# Fitting a nanobody to the helical face of a DUF2384 protein

An arginine projects from a helix of the target, a DUF2384 domain-containing protein from an unclassified Sphingomonas. It offers a binder both a charged tip and a long stem to lean on, next to a patch of alanines and phenylalanines. All structures and binding effects here are inferred by computation, not observed.

Target sequence: MSNQALLRDFAPAALRAFWRIANRWKINEQQQMLVLGINDWAILQTWRSGDVEYLPNETTIRLSHVFGIFKAINTLLRKPGAADDWLWKSNEAPFLSGQSAMQKMLSGRLGDLEEVRRYLDSELGS

Starting nanobody: EVQLVESGGGLVQAGGSLRLSCVASGITIDDGPMAWYRQPPGNERDWVATILFGDTDYADSVKGRFTVSRDNAKNTLYLQMNSLEPEDTATYYCWDLENGIWGQGTLVTVSS

Here is the predicted structure of the unmutated complex.
Amino acid sequence: MSNQALLRDFAPAALRAFWRIANRWKINEQQQMLVLGINDWAILQTWRSGDVEYLPNETTIRLSHVFGIFKAINTLLRKPGAADDWLWKSNEAPFLSGQSAMQKMLSGRLGDLEEVRRYLDSELGS
Amino acid sequence: EVQLVESGGGLVQAGGSLRLSCVASGITIDDGPMAWYRQPPGNERDWVATILFGDTDYADSVKGRFTVSRDNAKNTLYLQMNSLEPEDTATYYCWDLENGIWGQGTLVTVSS
């Protein structure tokens, strides 16, 4: 079985996980669109119905960052609710400058997702 | 080398049980999102289950019969399959969704 044949099954799997993360993080549909890198509400509804074979390449990269952020923060902060709380609290780290990590993640920019992931991965390694 | 290796498949009679394992190497699975999929012979792949931290979700066809779990110390994802039916015959794959990787699969054959 080639890796390419398996990639079409990845989209529903990745989105299924994303919907559960989005619900846990309490981000609304417009915020979900910003994270996924889409600007058409009809596309979001199509994906939520399960009618998706492939994701845009950028959305796949965005989801990889989201999953990495989720994994890292829940590894670092294991008490119930702590990881979610941390994401929403204002933060004095220089790259956040008083914003919350979630505010940065909701900017709509891929580079901002990547930066939050890099920060959290660095904290796992320290 | 990053890989996932499924094991625990085999031939089992209807009504029986099997426990599948998925051992990760080169990455840690920790609390990251992972999934089980299966491919019945000659058919397309079906979603079986997803685990996200401690939160689990199952396809309707396996709900109540299958349980996904993981042991982070062993870097291993499990699928406990009970009350197996011939329709459960498939190659079972585990997926690490963060890294976009999956294993080579393990064959489960359920005889009537």
């Amino acid at each position: 079985m080639s890796n390419q044949a398996l990639l079409r099954d990845f989209a529903p799997a990745a989105l299924r996980a994303f919907w559960r993360i989005a619900n846990r993080w309490k981000i609304n549909e417009q915020q979900q669109m910003l994270v996924l890198g889409i600007n058409d509400w009809a596309i979001l509804q199509t994906w939520r119905s399960g009618d998706v074979e492939y994701l845009p390449n950028e959305t796949t990269i965005r989801l990889s960052h989201v999953f990495g952020i989720f994994k890292a923060i829940n590894t670092l902060l294991r008490k119930p609710g702590a990881a979610d709380d941390w994401l929403w609290k204002s933060n004095e780290a220089p790259f956040l400058s008083g914003q919350s990590a979630m505010q940065k993640m909701l900017s709509g920019r891929l580079g901002d997702l990547e930066e939050v992931r890099r920060y959290l991965d660095s904290e796992l390694g320290s | 080398e990053v890989q996932l290796v499924e094991s625990g498949g085999g031939l089992v009679q209807a009504g029986g049980s099997l426990r599948l394992s998925c051992v990760a190497s080169g990455i840690t699975i920790d609390d990251g999102p992972m999934a089980w999929y299966r491919q019945p012979p000659g058919n397309e792949r079906d979603w079986v289950a997803t685990i996200l931290f401690g939160d689990t979700d199952y396809a309707d066809s396996v709900k109540g019969r299958f349980t996904v779990s993981r042991d982070n110390a062993k870097n291993t994802l499990y699928l406990q399959m009970n009350s197996l039916e011939p329709e459960d015959t498939a190659t079972y794959y585990c997926w690490d969704l963060e890294n976009g990787i999956w294993g080579q699969g393990t064959l489960v054959t359920v005889s009537s």

The arginine is the target's R20. Numbering runs sequentially along each chain, without an antibody numbering scheme. Mutations are always in the binder, and each trial is built on, and compared with, the best design so far.

## CDR2 and CDR3 against the helices

Trial 1 makes D55V in CDR2, where the aspartate forms a salt bridge with the target's R20. Carrying D55V, the nanobody is probably a weaker binder than the starting design, which is retained. Valine still rests against R20, but a short, greasy side chain may offer too little to the arginine's polar tip.

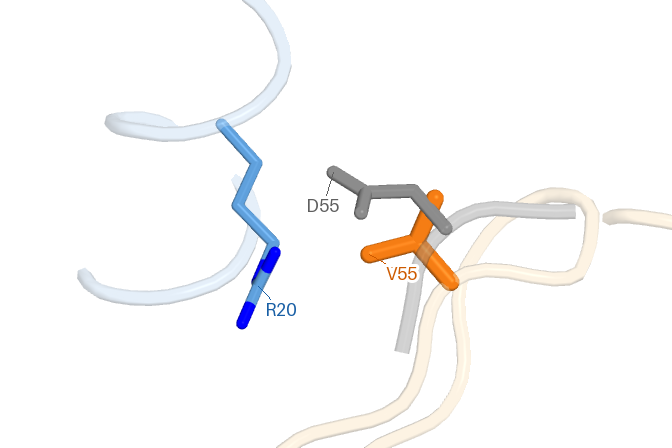
D55V beside the target's R20, with the old side chain gray, the new one orange and target residues blue. Here and below, any dashes link polar atoms that lie close in one sampled model; some don't hold up in repeat predictions, and the text doesn't count them.

Trial 2 makes L97F/E98S in CDR3. L97 lies on the target's A13 and F67, while E98 pairs with its K71 and R117, contacts F67 and G68, and makes a backbone hydrogen bond to S64. Should these mutations be made, recognition of the target is predicted to deteriorate, so they are dropped. F97 adds the target's A14, but serine hardly reaches the glutamate's partners. The lost salt bridges are a likely cost, though the phenylalanine may contribute.

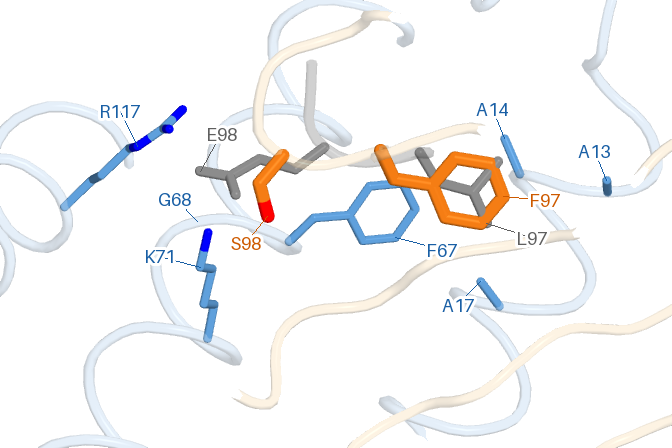
L97F/E98S near the target's A13, A14, F67, K71 and R117.

Trial 3 makes L52T/L97Q, replacing the CDR2 leucine that touches the target's R20, I21 and F70 and the CDR3 leucine on its A13 and F67. For this variant, the predicted binding affinity declines sharply, and it is discarded. No reliable bound structure emerges. A polar amide may sit badly on the nonpolar patch under position 97, but the trial cannot separate the two changes.

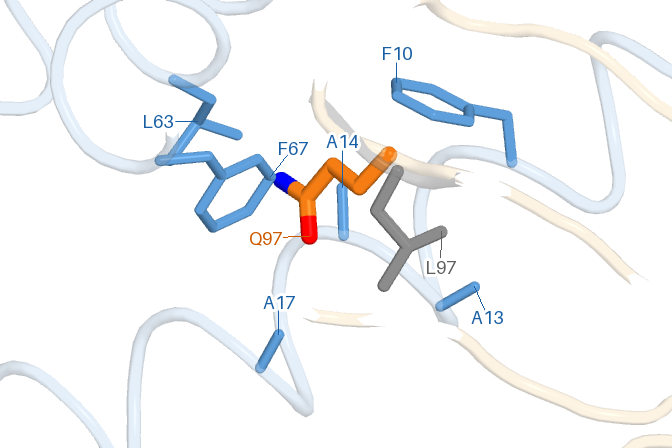
L97Q, overlaid on the earlier design's pose, near the target's F10, A13 and F67.

Trial 4 makes D55H/G100R. D55 holds its salt bridge to the target's R20, and G100 in CDR3 only grazes the target's F10. The variant is expected to gain affinity, and it becomes the best design so far. H55 lies against R20, while R100 covers F10 and hydrogen-bonds to the target's T60. The binder's Y37 also engages the target's D9. Filling the space beside F10 plausibly helps, although neither mutation is tested alone.

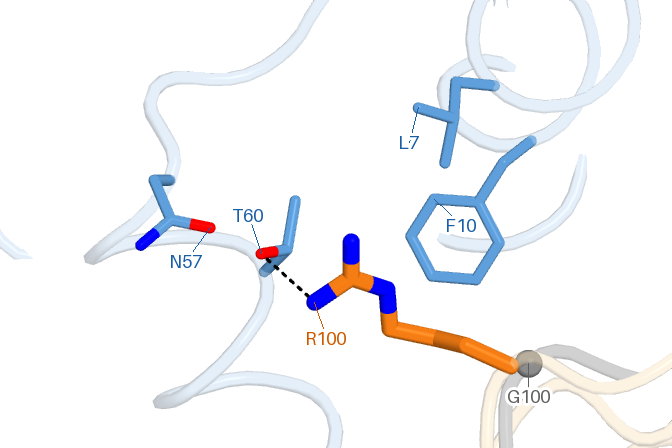
G100R near the target's L7, F10, N57 and T60.

## CDR1 and CDR3 around K71 and R117

Trial 5 makes G32N in CDR1, at a glycine that just brushes the target's K71. G32N may render the binder far less potent in the prediction, and it is rejected. The variant cannot be placed on the target with any certainty. Glycine permits backbone angles that other residues resist, so the loop may need it to hold its shape.

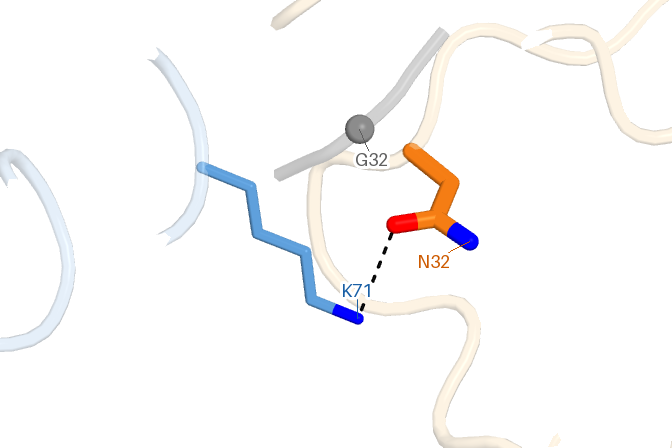
G32N beside the target's K71.

Trial 6 makes D31N. This aspartate paired with the target's R78 in the starting design, but now only skims its F70, K71 and N74. The D31N variant's affinity is estimated to be higher than that of the best design so far, and the mutation is carried forward. N31 settles against K71 and N74 and hydrogen-bonds to the target's T75. An amide can donate as well as accept hydrogen bonds, which probably suits this polar rim better than an unpaired charge.

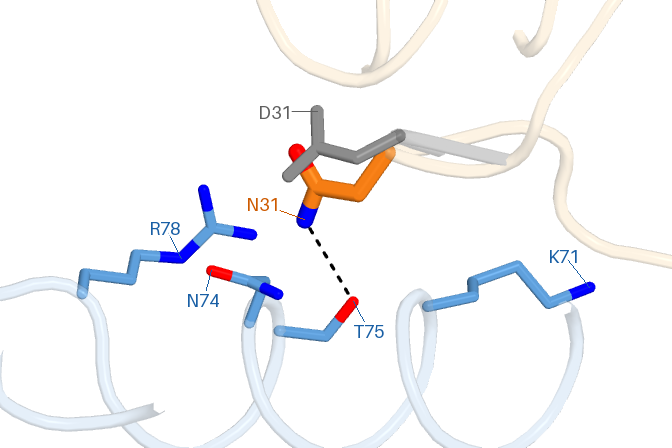
D31N among the target's K71, N74, T75 and R78.

Trial 7 makes N99R in CDR3, where the asparagine has only slight contact with the target's R117. Carrying N99R, the nanobody probably binds no differently, and N99 stays. The new arginine brings a positive charge close to R117 without an evident penalty, perhaps because a flexible side chain can keep its tip in water.

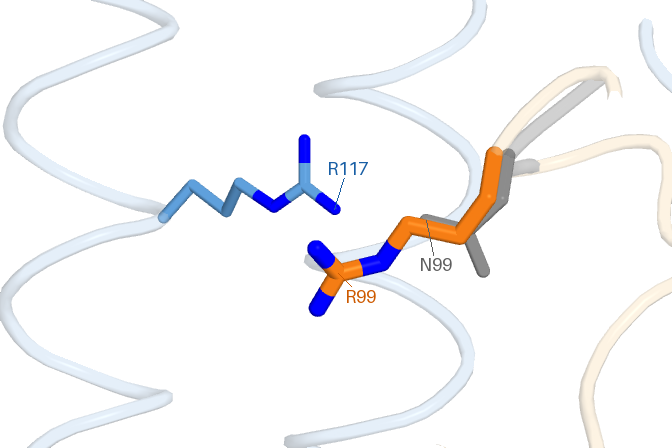
N99R beside the target's R117.

Trial 8 makes G32R/L97I. G32 lies at the edge of the target's K71, and L97 now covers its F10, A13 and F67. Should both be made, recognition is predicted to deteriorate severely, so neither is kept. Again there is no dependable bound structure. Losing the glycine may be explanation enough, given G32N, which leaves the effect of isoleucine unknown.

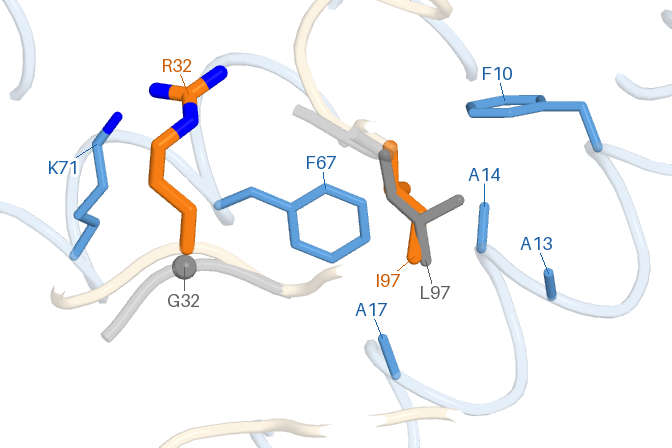
G32R/L97I, overlaid on the earlier design's pose, near the target's F10, A13, F67 and K71.

## Along the helices from F10 to R20

Trial 9 makes H55R/W95Y. H55 touches and hydrogen-bonds to the target's R20, while W95 in CDR3 spans its L6, D9 and F10. For this variant, the computed binding affinity holds steady, and the design is left as it is. R55 lies against R20 despite their like charges, and Y95 keeps only F10. Unless the effects cancel, position 55 needs no negative charge and the tryptophan's wider reach adds little.

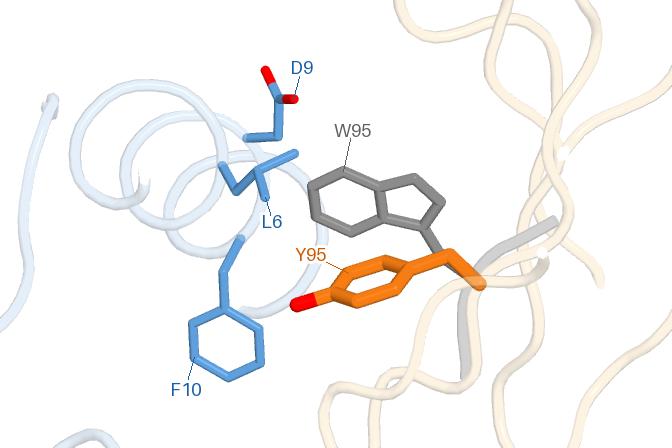
W95Y near the target's L6, D9 and F10.

Trial 10 makes L52T/W95I, shrinking the leucine on the target's R20, I21 and F70 and the tryptophan on its L6, D9 and F10. The variant is predicted to gain a great deal of affinity, and both mutations join the best design so far. T52 trades F70 for the target's A17, and I95 scarcely reaches F10. Meanwhile the binder's framework draws in: Y37 hydrogen-bonds to the backbone of the target's A13, and W47 meets its P12 and A13. Less bulk may let the whole face seat more closely, though the credit belongs to the pair. L52T also appeared in trial 3, so an outcome can depend heavily on the accompanying changes.

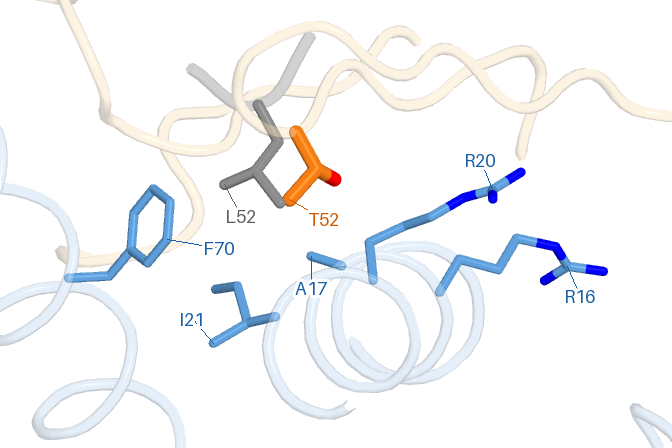
L52T among the target's A17, R20, I21 and F70.

Trial 11 makes T50I/F53L in CDR2. T50 hovers near the target's A13, R16 and A17, and F53 covers its R20, I21, R24 and F70. The pair may leave the binder equally potent, by prediction, and is not adopted. I50 now presses on A13 and R16, while L53 keeps only F70 and adds the target's N74. The gains and losses may simply balance.

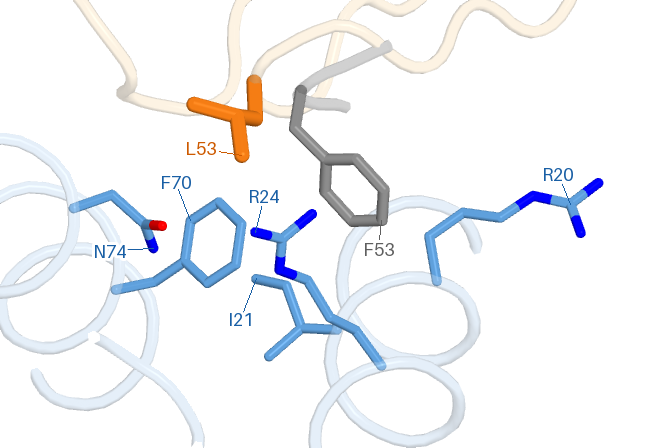
F53L near the target's R20, I21, R24, F70 and N74.

Trial 12 makes T52Y/H55E. T52 nestles against the target's A17, R20 and I21, and H55 leans on R20. This variant's affinity is estimated to be far lower than that of the best design so far, so it is set aside. E55 forms a salt bridge with R20, but Y52 loses A17 and I21, and the binder's F53 loses R20 and I21. The tyrosine is probably too large here, and the new salt bridge does not rescue the pair.

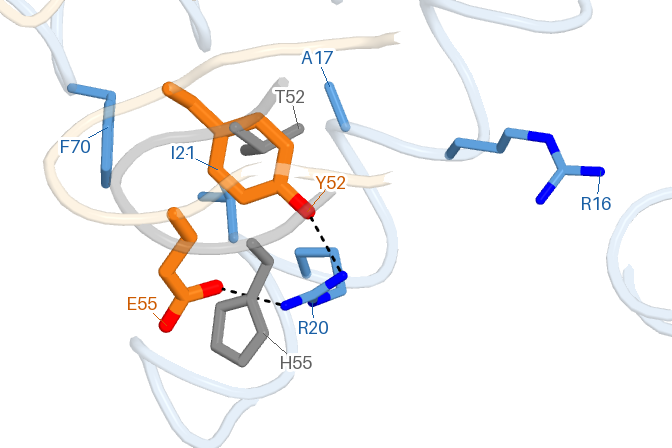
T52Y/H55E near the target's A17, R20 and I21.

Trial 13 makes N31L/L97Y. N31 touches the target's K71 and N74 and hydrogen-bonds to its T75, while L97 sits on its F10, A13 and F67. Carrying both, the nanobody is probably a much weaker binder, and neither is kept. L31 cannot make the hydrogen bond. Y97 adds the target's A14, but the binder's Y37 loses A13 and its W47 loses P12. The larger ring may prop the framework away, compounding the loss at the polar rim.

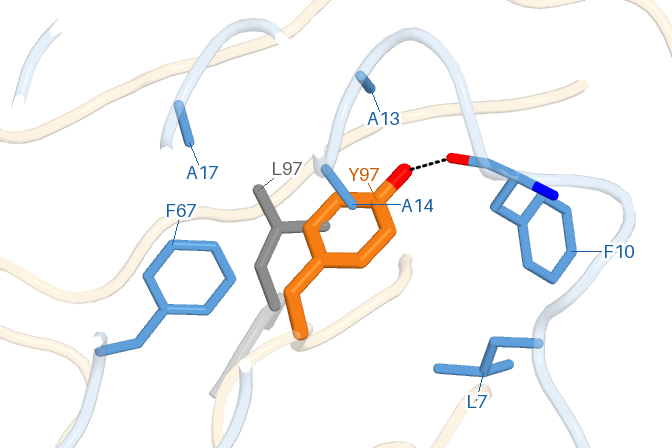
L97Y near the target's F10, A13, A14 and F67.

Trial 14 makes F53W, enlarging the ring that lies on the target's R20, I21, R24 and F70. Should F53W be made, recognition is expected to continue unaltered, and F53 remains. Tryptophan reaches the same partners, so its extra area seems to add nothing. The binder's N31 loses its hydrogen bond to the target's T75 with no clear cost, suggesting that this bond alone is not decisive.

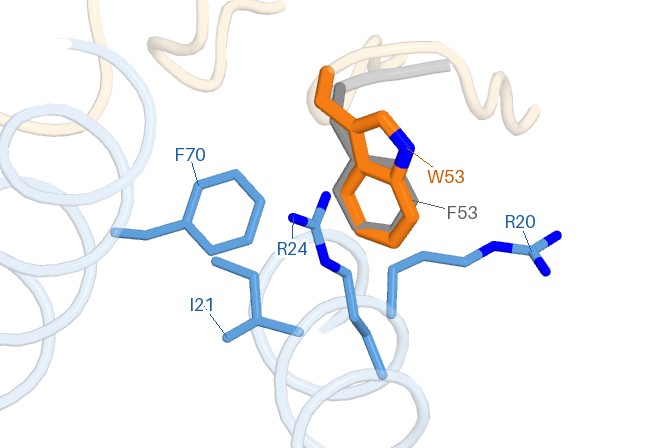
F53W against the target's R20, I21, R24 and F70.

## CDR1 between A17 and F67

Trial 15 makes P33F, at a proline resting on the target's A17 and F67. For the P33F variant, the predicted binding affinity declines, and the proline stays. F33 extends to the target's I21 and F70, but the binder's T52 loses R20 and I21. The ring probably crowds its neighbor, and the loop may also miss proline's rigidity.

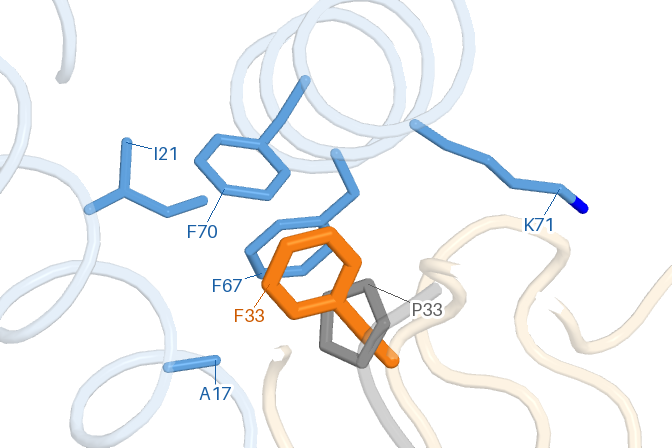
P33F among the target's A17, I21, F67 and F70.

Trial 16 makes D30A/P33L. D30 only skirts the target's K71 and T75, while P33 contacts its A17 and F67. The variant is expected to lose affinity and is not carried forward. A30 remains peripheral. L33 reaches the target's I21, and the binder's T52 again loses R20 and I21. The resemblance to P33F points to position 33 as the likelier cause.

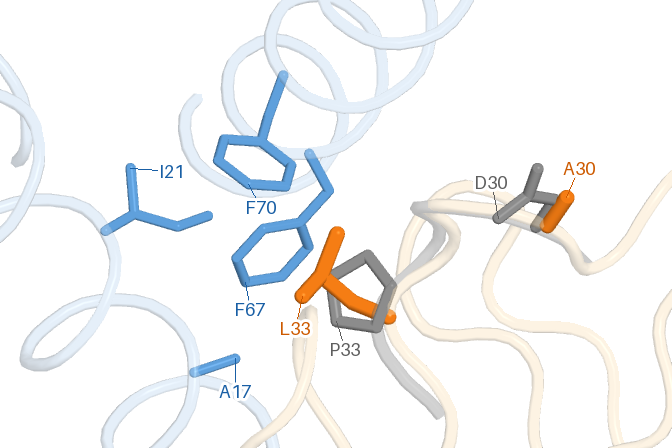
D30A/P33L with the target's A17, I21, F67 and F70.

Trial 17 makes P33Y/F53K, replacing the proline on the target's A17 and F67 and the ring on its R20, I21, R24 and F70. The pair may render the binder far less potent, as modelled, and is rejected. Y33 spreads to I21 and F70, the binder's T52 loses A17 and R20, and K53 keeps only F70. Crowding at position 33 probably combines with a lysine ill suited to a surface that is partly nonpolar and partly positive.

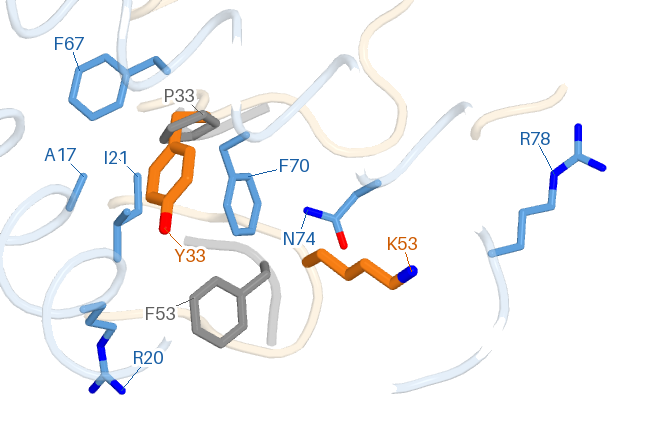
P33Y/F53K near the target's A17, R20, I21, F67 and F70.

## The interface as a whole

The best design overall comes from trial 10 and carries D31N/L52T/D55H/W95I/G100R. It is predicted to bind far more strongly than the starting nanobody, with a confidently modelled interface.

Final nanobody: EVQLVESGGGLVQAGGSLRLSCVASGITIDNGPMAWYRQPPGNERDWVATITFGHTDYADSVKGRFTVSRDNAKNTLYLQMNSLEPEDTATYYCIDLENRIWGQGTLVTVSS

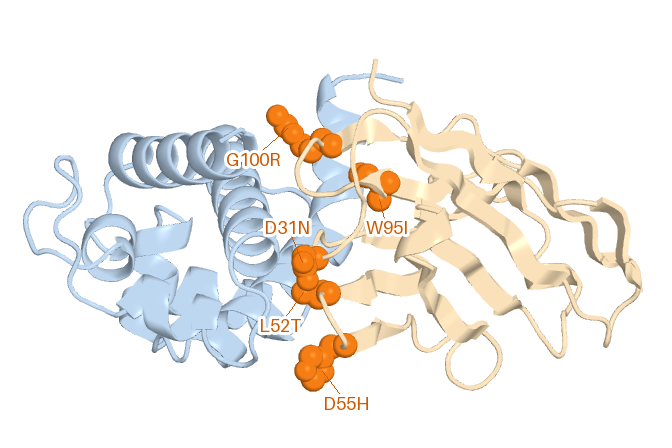
The whole final complex, with the target pale blue, the binder pale orange and side chains that differ from the start as orange spheres.

The predictions favor a binder that lies close along the target's helices. At the center, they favor the binder's L97 and P33 on the nonpolar patch of F10, A13, A17 and F67, with G32 retained in the loop. Compact residues at binder positions 52 and 95, tested together, appear to let the framework's Y37 and W47 settle around the target's A13. Position 53 suits a hydrophobic side chain, with phenylalanine and tryptophan performing alike.

Around that center, the favored binder residues are polar: a neutral amide at 31 by the target's N74 and T75, E98 paired with its K71 and R117, and histidine at 55 together with arginine at 100, facing its R20 and F10 respectively. The binder's D57 already supplies a salt bridge to R20, and its E44 and R45 pair with the target's R8 and D9.

The predictions disfavor replacing the binder's G32 or P33, valine at 55, and the tested combinations that put aromatic rings at 52 or 97, glutamine at 97 or lysine at 53. On this target, a larger side chain that adds contacts of its own often appears to cost its neighbors theirs.